The target is a SnoaL-like domain-containing protein from the fungus Tilletia, and the sequence here may be just one domain of it.

Target sequence: MASTIGATSFSALSPRTSTLIQEAQALFQAKFDPAIFARHWNPNPTFVDPIAYATGMREVMAQWKGMTVFSESKTLEWKLTKDEPDRIEWEQKQFYKTALFSKTMESTVVLELDSEGRIKHFEDRWNHKPISNGITYPLRRLNALVMPFLTRPPPPSSL

The binder is a minibinder of 86 residues, which starts as: DDDDDDDDDELRAILAAQYRLFAEQFGGDEETFRKIFGDLAEDISPEDLLEVLKEFYKEFGPPDKDPDSFTTEELLALFKEFVKKQ

A model of the two together, with the target as the first chain:
Amino acid sequence: MASTIGATSFSALSPRTSTLIQEAQALFQAKFDPAIFARHWNPNPTFVDPIAYATGMREVMAQWKGMTVFSESKTLEWKLTKDEPDRIEWEQKQFYKTALFSKTMESTVVLELDSEGRIKHFEDRWNHKPISNGITYPLRRLNALVMPFLTRPPPPSSL
Amino acid sequence: DDDDDDDDDELRAILAAQYRLFAEQFGGDEETFRKIFGDLAEDISPEDLLEVLKEFYKEFGPPDKDPDSFTTEELLALFKEFVKKQ
């Protein structure tokens, strides 16, 4: 049995895994596209990182649309670390730039998939650290509650 | 006080906690994130802010109080006390 673990190119991946990672990279690169959510996200998803805990499609789309504040957002490197029917993981280096600063963030990205292969939970573990729901959790929920009013994503019913 | 600028000050305080968390977790500083996101934040209406605060209170407020019974000023005061404990 050949393993795709450690892959750094899409040609080594199944069509499913290749598509999901490419669509995630588009979102990380601030190329917001509501069709991505219609095609391959569960209608009641979650998205988490160290500053946000988004629940439901409106909050999740708002988080990704917020990426458009960066003048440049670019995936520099990635490597597949897990590819299972219900779970895909990869490591990446993501370059973020504004007029005020730039930063490269290393992270582990985790997708949990539902029985139809759609993303039900998306996790961006900055610095490869597991996400804690400790004392920062209320502020992370507040971020997710505010962001839809900042970014005004398309309504979920339009998907 | 009927000065409309007070609403902007309250929104600014709420968002400052967000920018501080972003700086702590992502790197950089609070002022940088205020500048990055500040133009977006100017579109938040008082009605939107009230909705956010009510939803926040439903999740984190005392269970013996109805969030719909609070005014915007009361919700902001509760939020400010929450932020002080951070």

The site centers on a largely hydrophobic, helical stretch of the target from T136 to T151, with the positively charged R141 along it and R152 just beyond. Beside it lie the target's I51 and V69 and a patch of strand residues including Y96, F101 and W126. All structures here are models, and every binding outcome is predicted from them rather than measured.

Each variant is made from, and compared with, the template, meaning the best design so far. Mutations are always in the binder.

The first variant changes E to W at position 51 and F to K at position 56. Predicted binding is greatly reduced. Both positions are in the binder's third helix. The tryptophan rests against the target's F149, as the glutamate did. The phenylalanine covered the target's P138, L142 and L145, whereas lysine keeps only L145 and brings a positive charge near the target's R141. Lost hydrophobic cover and repulsion are plausible causes, though the mutations are not tested separately.

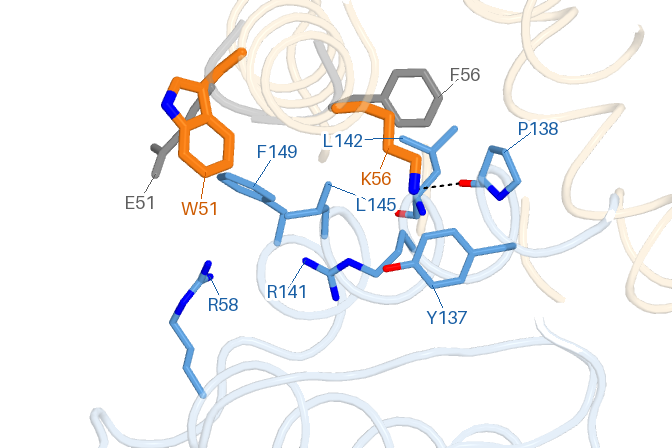
F to K at position 56 and E to W at position 51, with old side chains in gray, new ones in orange, and target residues including P138, R141, L145 and F149 in blue. Each close-up shows one of several predicted models, with close polar atoms joined by dashes; the text goes by what most predictions agree on, which may be fewer bonds.

Next, F to H at position 60 improves predicted binding. In the third helix, the phenylalanine lay against the target's Y137, P138 and R141. Histidine touches only Y137, but also hydrogen bonds to it. Its ring is flat like phenylalanine's and carries polar nitrogens, so a specific bond seems to be worth more here than broader contact. This variant becomes the template.

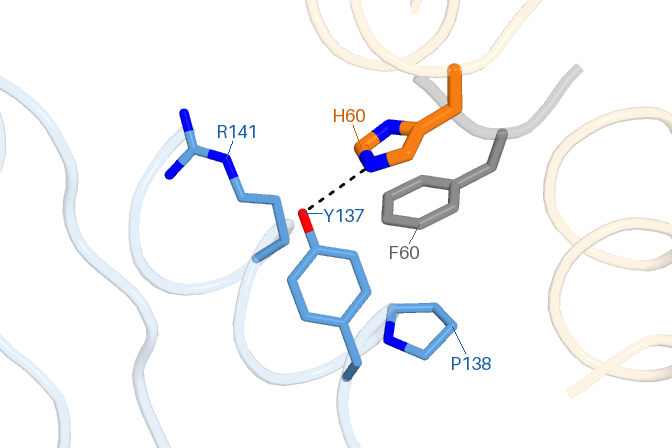
F to H at position 60, with the target's Y137, P138 and R141.

With F to Y at position 37 and V to Q at position 52, the binder is much less likely to bind, by the model. Position 37, in the second helix, still meets the target's V69, and position 52, in the third, still meets L145, V146 and F149. The contacts alone explain little. Both mutations put polar groups against hydrophobic surface, however, and burying such groups without a partner is usually costly.

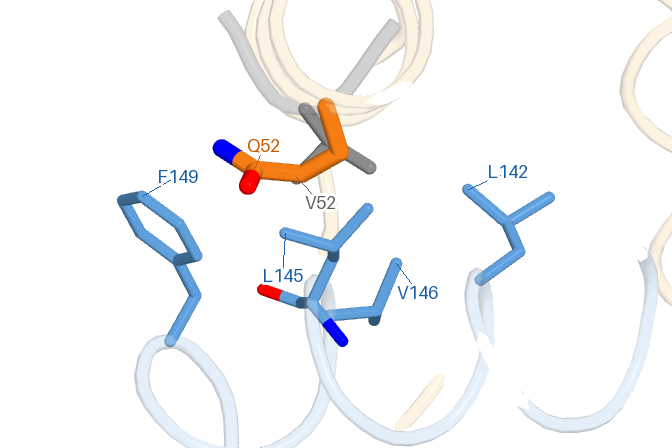
V to Q at position 52, with the target's L145, V146 and F149.

Changing T to E at position 32 leaves predicted binding essentially unchanged. This second-helix threonine touched the target's F101, and the longer glutamate reaches L100 as well, while the binder's F26 loses F101. The gain and loss may offset each other, and the template stays.

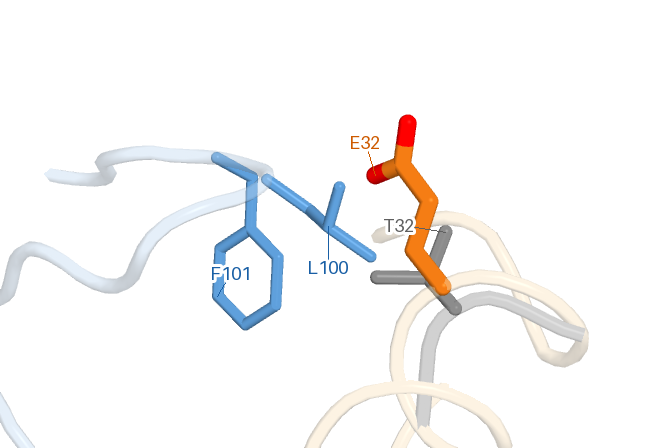
T to E at position 32, with the target's L100 and F101.

A variant with H to I at position 60 has reduced predicted binding. Histidine both leaned on the target's Y137 and hydrogen bonded to it. Isoleucine does neither and only grazes P138, which supports the idea that the bond to Y137 matters.

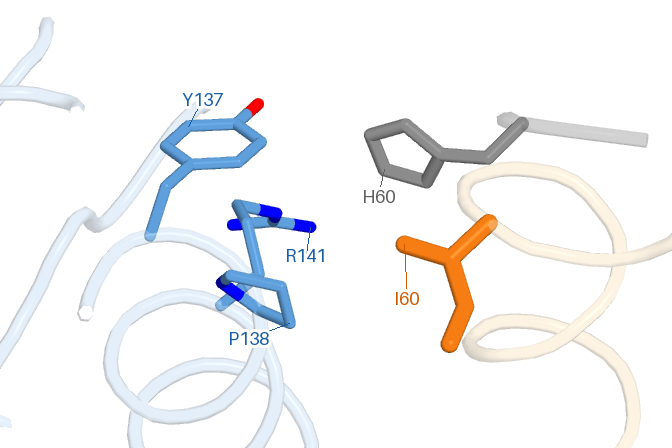
H to I at position 60, with the target's Y137, P138 and R141.

Now take F to L at position 22 with E to K at position 59. Predicted binding falls sharply. In the first helix, leucine keeps the phenylalanine's contact with the target's I51. In the third, the binder's E59 formed a salt bridge with the target's R141 while lying near a target glutamate, also numbered 59. Lysine reverses this, pairing with the glutamate and facing R141 with a like charge. The binder's H60 also loses its bond to the target's Y137. The R141 pairing may be the more valuable one, although the smaller side chain at position 22 could contribute.

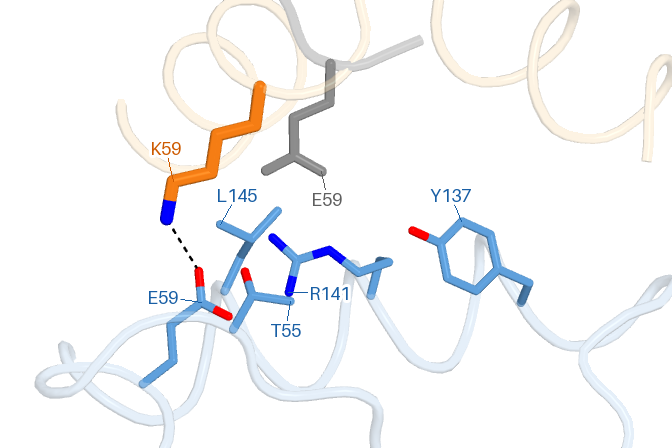
E to K at position 59, with the target's E59, Y137 and R141.

The next variant carries L to I at position 53 and F to T at position 56, and its predicted binding is far weaker. The leucine, in the third helix, only brushed the target's L142, and isoleucine makes no lasting contact. In this template the phenylalanine spans the target's P138, R141 and L145, but threonine reaches only L145. A small polar residue probably covers this surface poorly, though position 53 may also affect the binder's own packing.

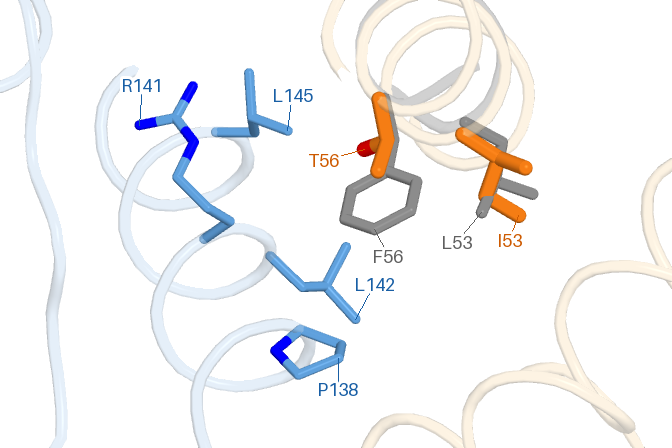
F to T at position 56 and L to I at position 53, with the target's P138, R141, L142 and L145.

Combining L to W at position 40 with I to F at position 44 makes the binder more likely to bind, by the model. The leucine, in the second helix, touched only the target's L150, while tryptophan extends to G66, T68, V69 and T151 too. In the following loop, phenylalanine keeps the isoleucine's contacts with the target's V146 and L150 and adds F149. The larger rings appear to fill space that was left open. The credit belongs to the pair, and both enter the template.

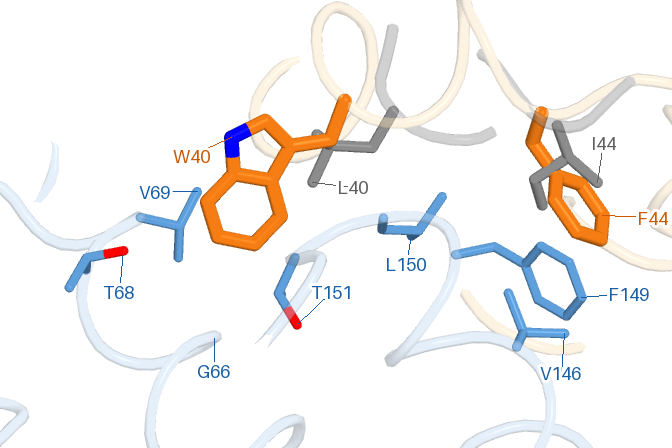
L to W at position 40 and I to F at position 44, with the target's G66, V69, V146, F149 and L150.

Predicted binding is reduced by H to M at position 60. Methionine lies along the target's Y137, P138 and R141, much as the original phenylalanine did, but lacks histidine's hydrogen bond to Y137. Histidine has now outperformed phenylalanine, isoleucine and methionine, and that bond is the simplest explanation.

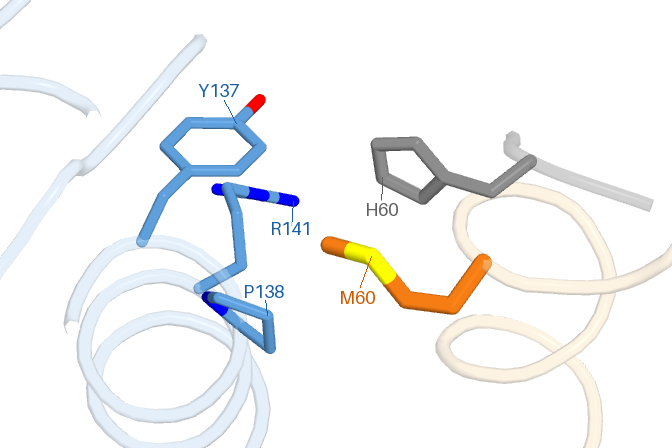
H to M at position 60, with the target's Y137, P138 and R141.

Pairing A to V at position 41 with F to L at position 56 makes little difference to predicted binding. Valine, in the second helix, turns a glancing contact with the target's L150 into a firmer one, although the binder's W40 loses that residue. Leucine retains the target's L145 but gives up P138 and R141. Lysine and threonine also kept only L145, so leucine's hydrophobic character may be what makes it tolerable, unless the valine compensates. Neither mutation is kept.

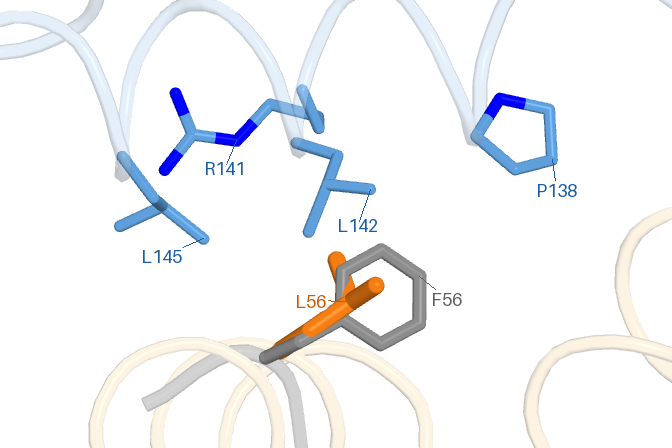
F to L at position 56, with the target's P138, R141, L142 and L145.

With I to Y at position 14 and E to V at position 51, predicted binding is again about the same. Tyrosine, in the first helix, adds the target's V146 to the isoleucine's contact with L142. Valine meets the target's F149, as glutamate did. The extra contact brings no net benefit, and the template stands.

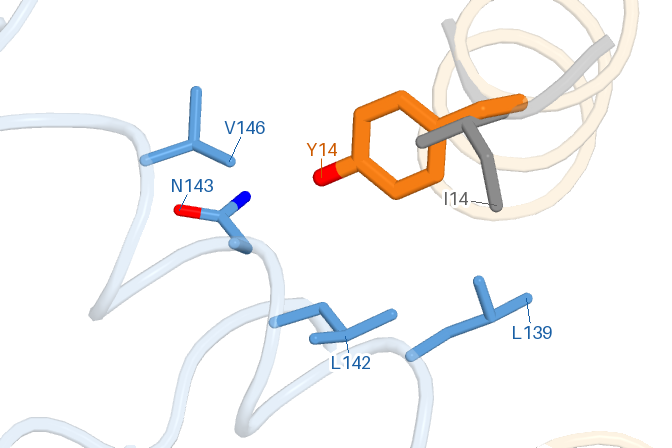
I to Y at position 14, with the target's L142 and V146.

The variant with I to V at position 14 and L to F at position 21 shows improved predicted binding. The shorter valine nearly loses touch with the target's L142. Further along the first helix, phenylalanine keeps the leucine's contacts with the target's I51, T136 and L139 and also reaches R140. A fuller fit at position 21 is an attractive explanation, but the valine may help the helix settle, since the binder's Q18 and F22 gain contacts too. Both mutations join the template.

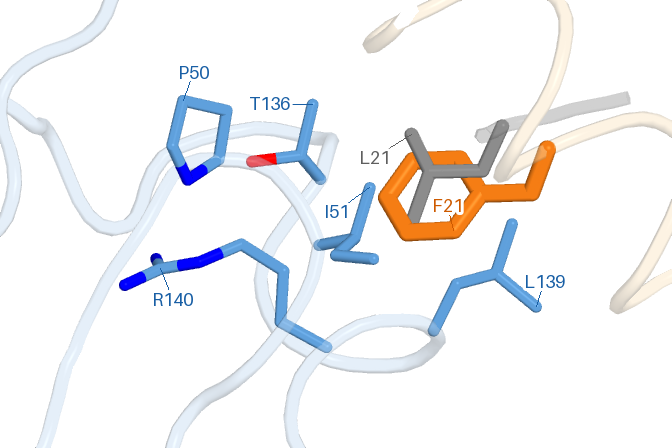
L to F at position 21, with the target's I51, T136, L139 and R140.

Changing F to I at position 44 and F to Y at position 82 greatly reduces predicted binding. Isoleucine holds the target's L150 but lets go of V146 and F149. In the fourth helix, tyrosine keeps the target's P138 and loses Y137. The result fits a preference for phenylalanine at position 44, but earlier templates managed with isoleucine there, so the new hydroxyl at position 82 may account for much of the drop.

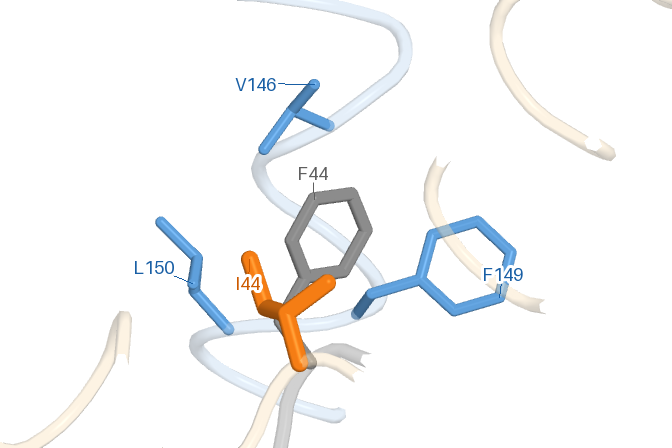
F to I at position 44, with the target's V146, F149 and L150.

On the current template, T to E at position 32 reduces predicted binding. Threonine only skimmed the target's T98, L100 and F101, and glutamate sits more firmly against the last two. Meanwhile the binder's F26 loses its contact with F101 and its backbone hydrogen bond to the target's K103, which may be the cost. A mutation that is neutral in one template need not be neutral in another.

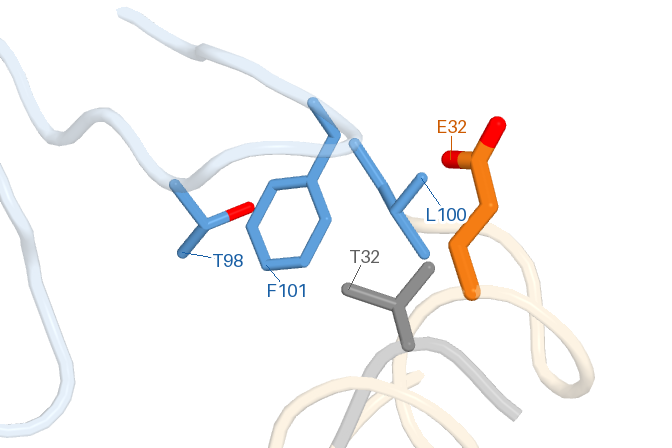
T to E at position 32, with the target's T98, L100 and F101.

When T to E at position 32 is joined by D to N at position 43, predicted binding matches the template's. The glutamate now hydrogen bonds to the target's T98 and the backbone of A99, and the binder's F26 keeps its contacts. Position 43, in the second helix, goes from a faint contact with the target's R152 to a hydrogen bond through its own backbone. The asparagine seems to offset the glutamate's cost, but with no net gain neither is retained.

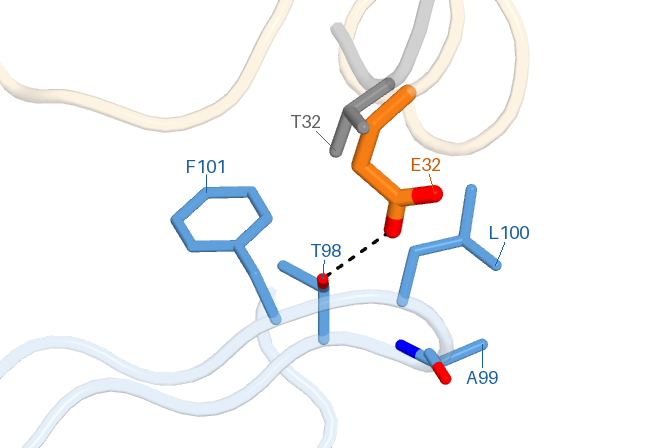
T to E at position 32, with the target's T98, A99, L100 and F101.

A binder with Q to L at position 25 and F to L at position 56 is less likely to bind, by the model. The first-helix glutamine touched the target's P50 and I51, and leucine keeps only I51. At position 56, leucine trades the target's P138 for L142, and the binder's H60 loses its bond to the target's Y137. Because L56 was tolerated earlier, suspicion falls on position 25, although the template and accompanying mutation both differ.

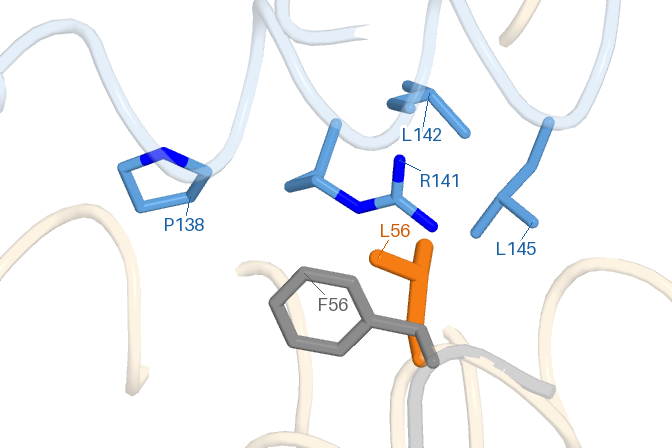
F to L at position 56, with the target's P138, R141, L142 and L145.

Making F to Y at position 21 together with F to Y at position 26 lowers predicted binding by a large margin. The binder's Y21 gains a hydrogen bond to the backbone of the target's P50 but loses T136 and R140. Its F26, also in the first helix, nestled among the target's F70, Y96, F101, K103, M105 and W126. Tyrosine there picks up I51 but loses F101, M105 and K103, including the backbone hydrogen bond. These snug sites seem unable to take both hydroxyls without the rings shifting.

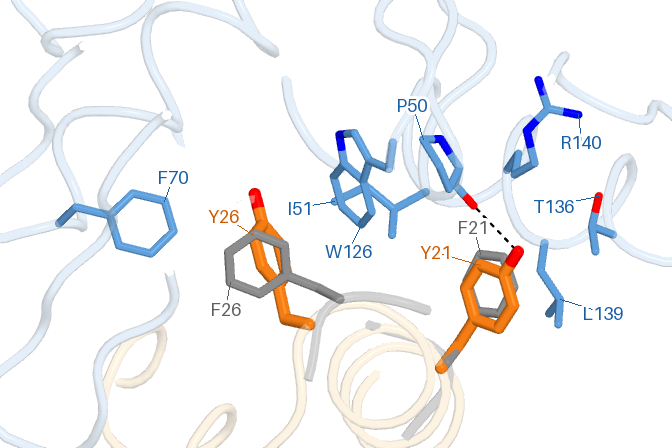
F to Y at positions 26 and 21, with the target's P50, I51, F70, W126, T136 and R140.

The best design overall is therefore the template carrying V14, F21, W40, F44 and H60. Its predicted binding is greatly improved over the start, and its interface is modeled with confidence.

Final sequence: DDDDDDDDDELRAVLAAQYRFFAEQFGGDEETFRKIFGDWAEDFSPEDLLEVLKEFYKEHGPPDKDPDSFTTEELLALFKEFVKKQ

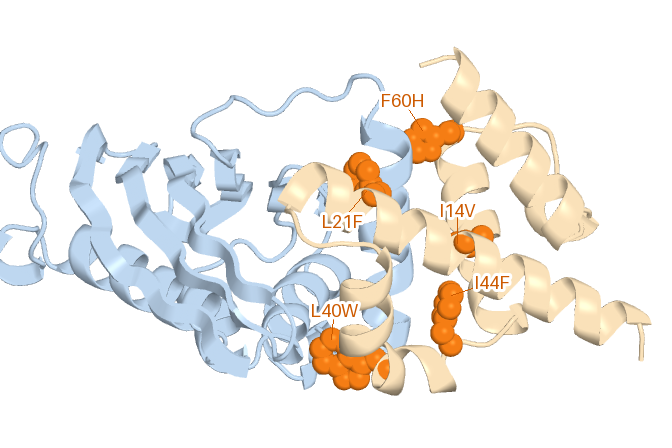
The whole final complex, with the target in pale blue, the binder in pale orange and side chains that differ from the start as orange spheres.

For this target, the predictions favor a broad hydrophobic face built around aromatic rings. The binder's F21 sits between the target's I51 and L139, its F26 fills the patch around Y96 and W126, and its W40 and F44 cover the surface from V69 to F149 and L150. Along the target's P138 to F149, the favored binder residues are valine at position 52, a large hydrophobic side chain at 56, preferably phenylalanine, and phenylalanine at 82. Most of these preferences come from paired mutations and are tentative individually.

The clearest single preference is histidine at binder position 60, hydrogen bonded to the target's Y137. Glutamate at binder position 59 appears to suit the target's R141, while added contacts at positions 14 and 32 bring no predicted gain. The predictions argue against positive charge near the target's R141, polar side chains at binder positions 52 and 56, and tyrosine in place of the phenylalanines at binder positions 21, 26, 37 and 82.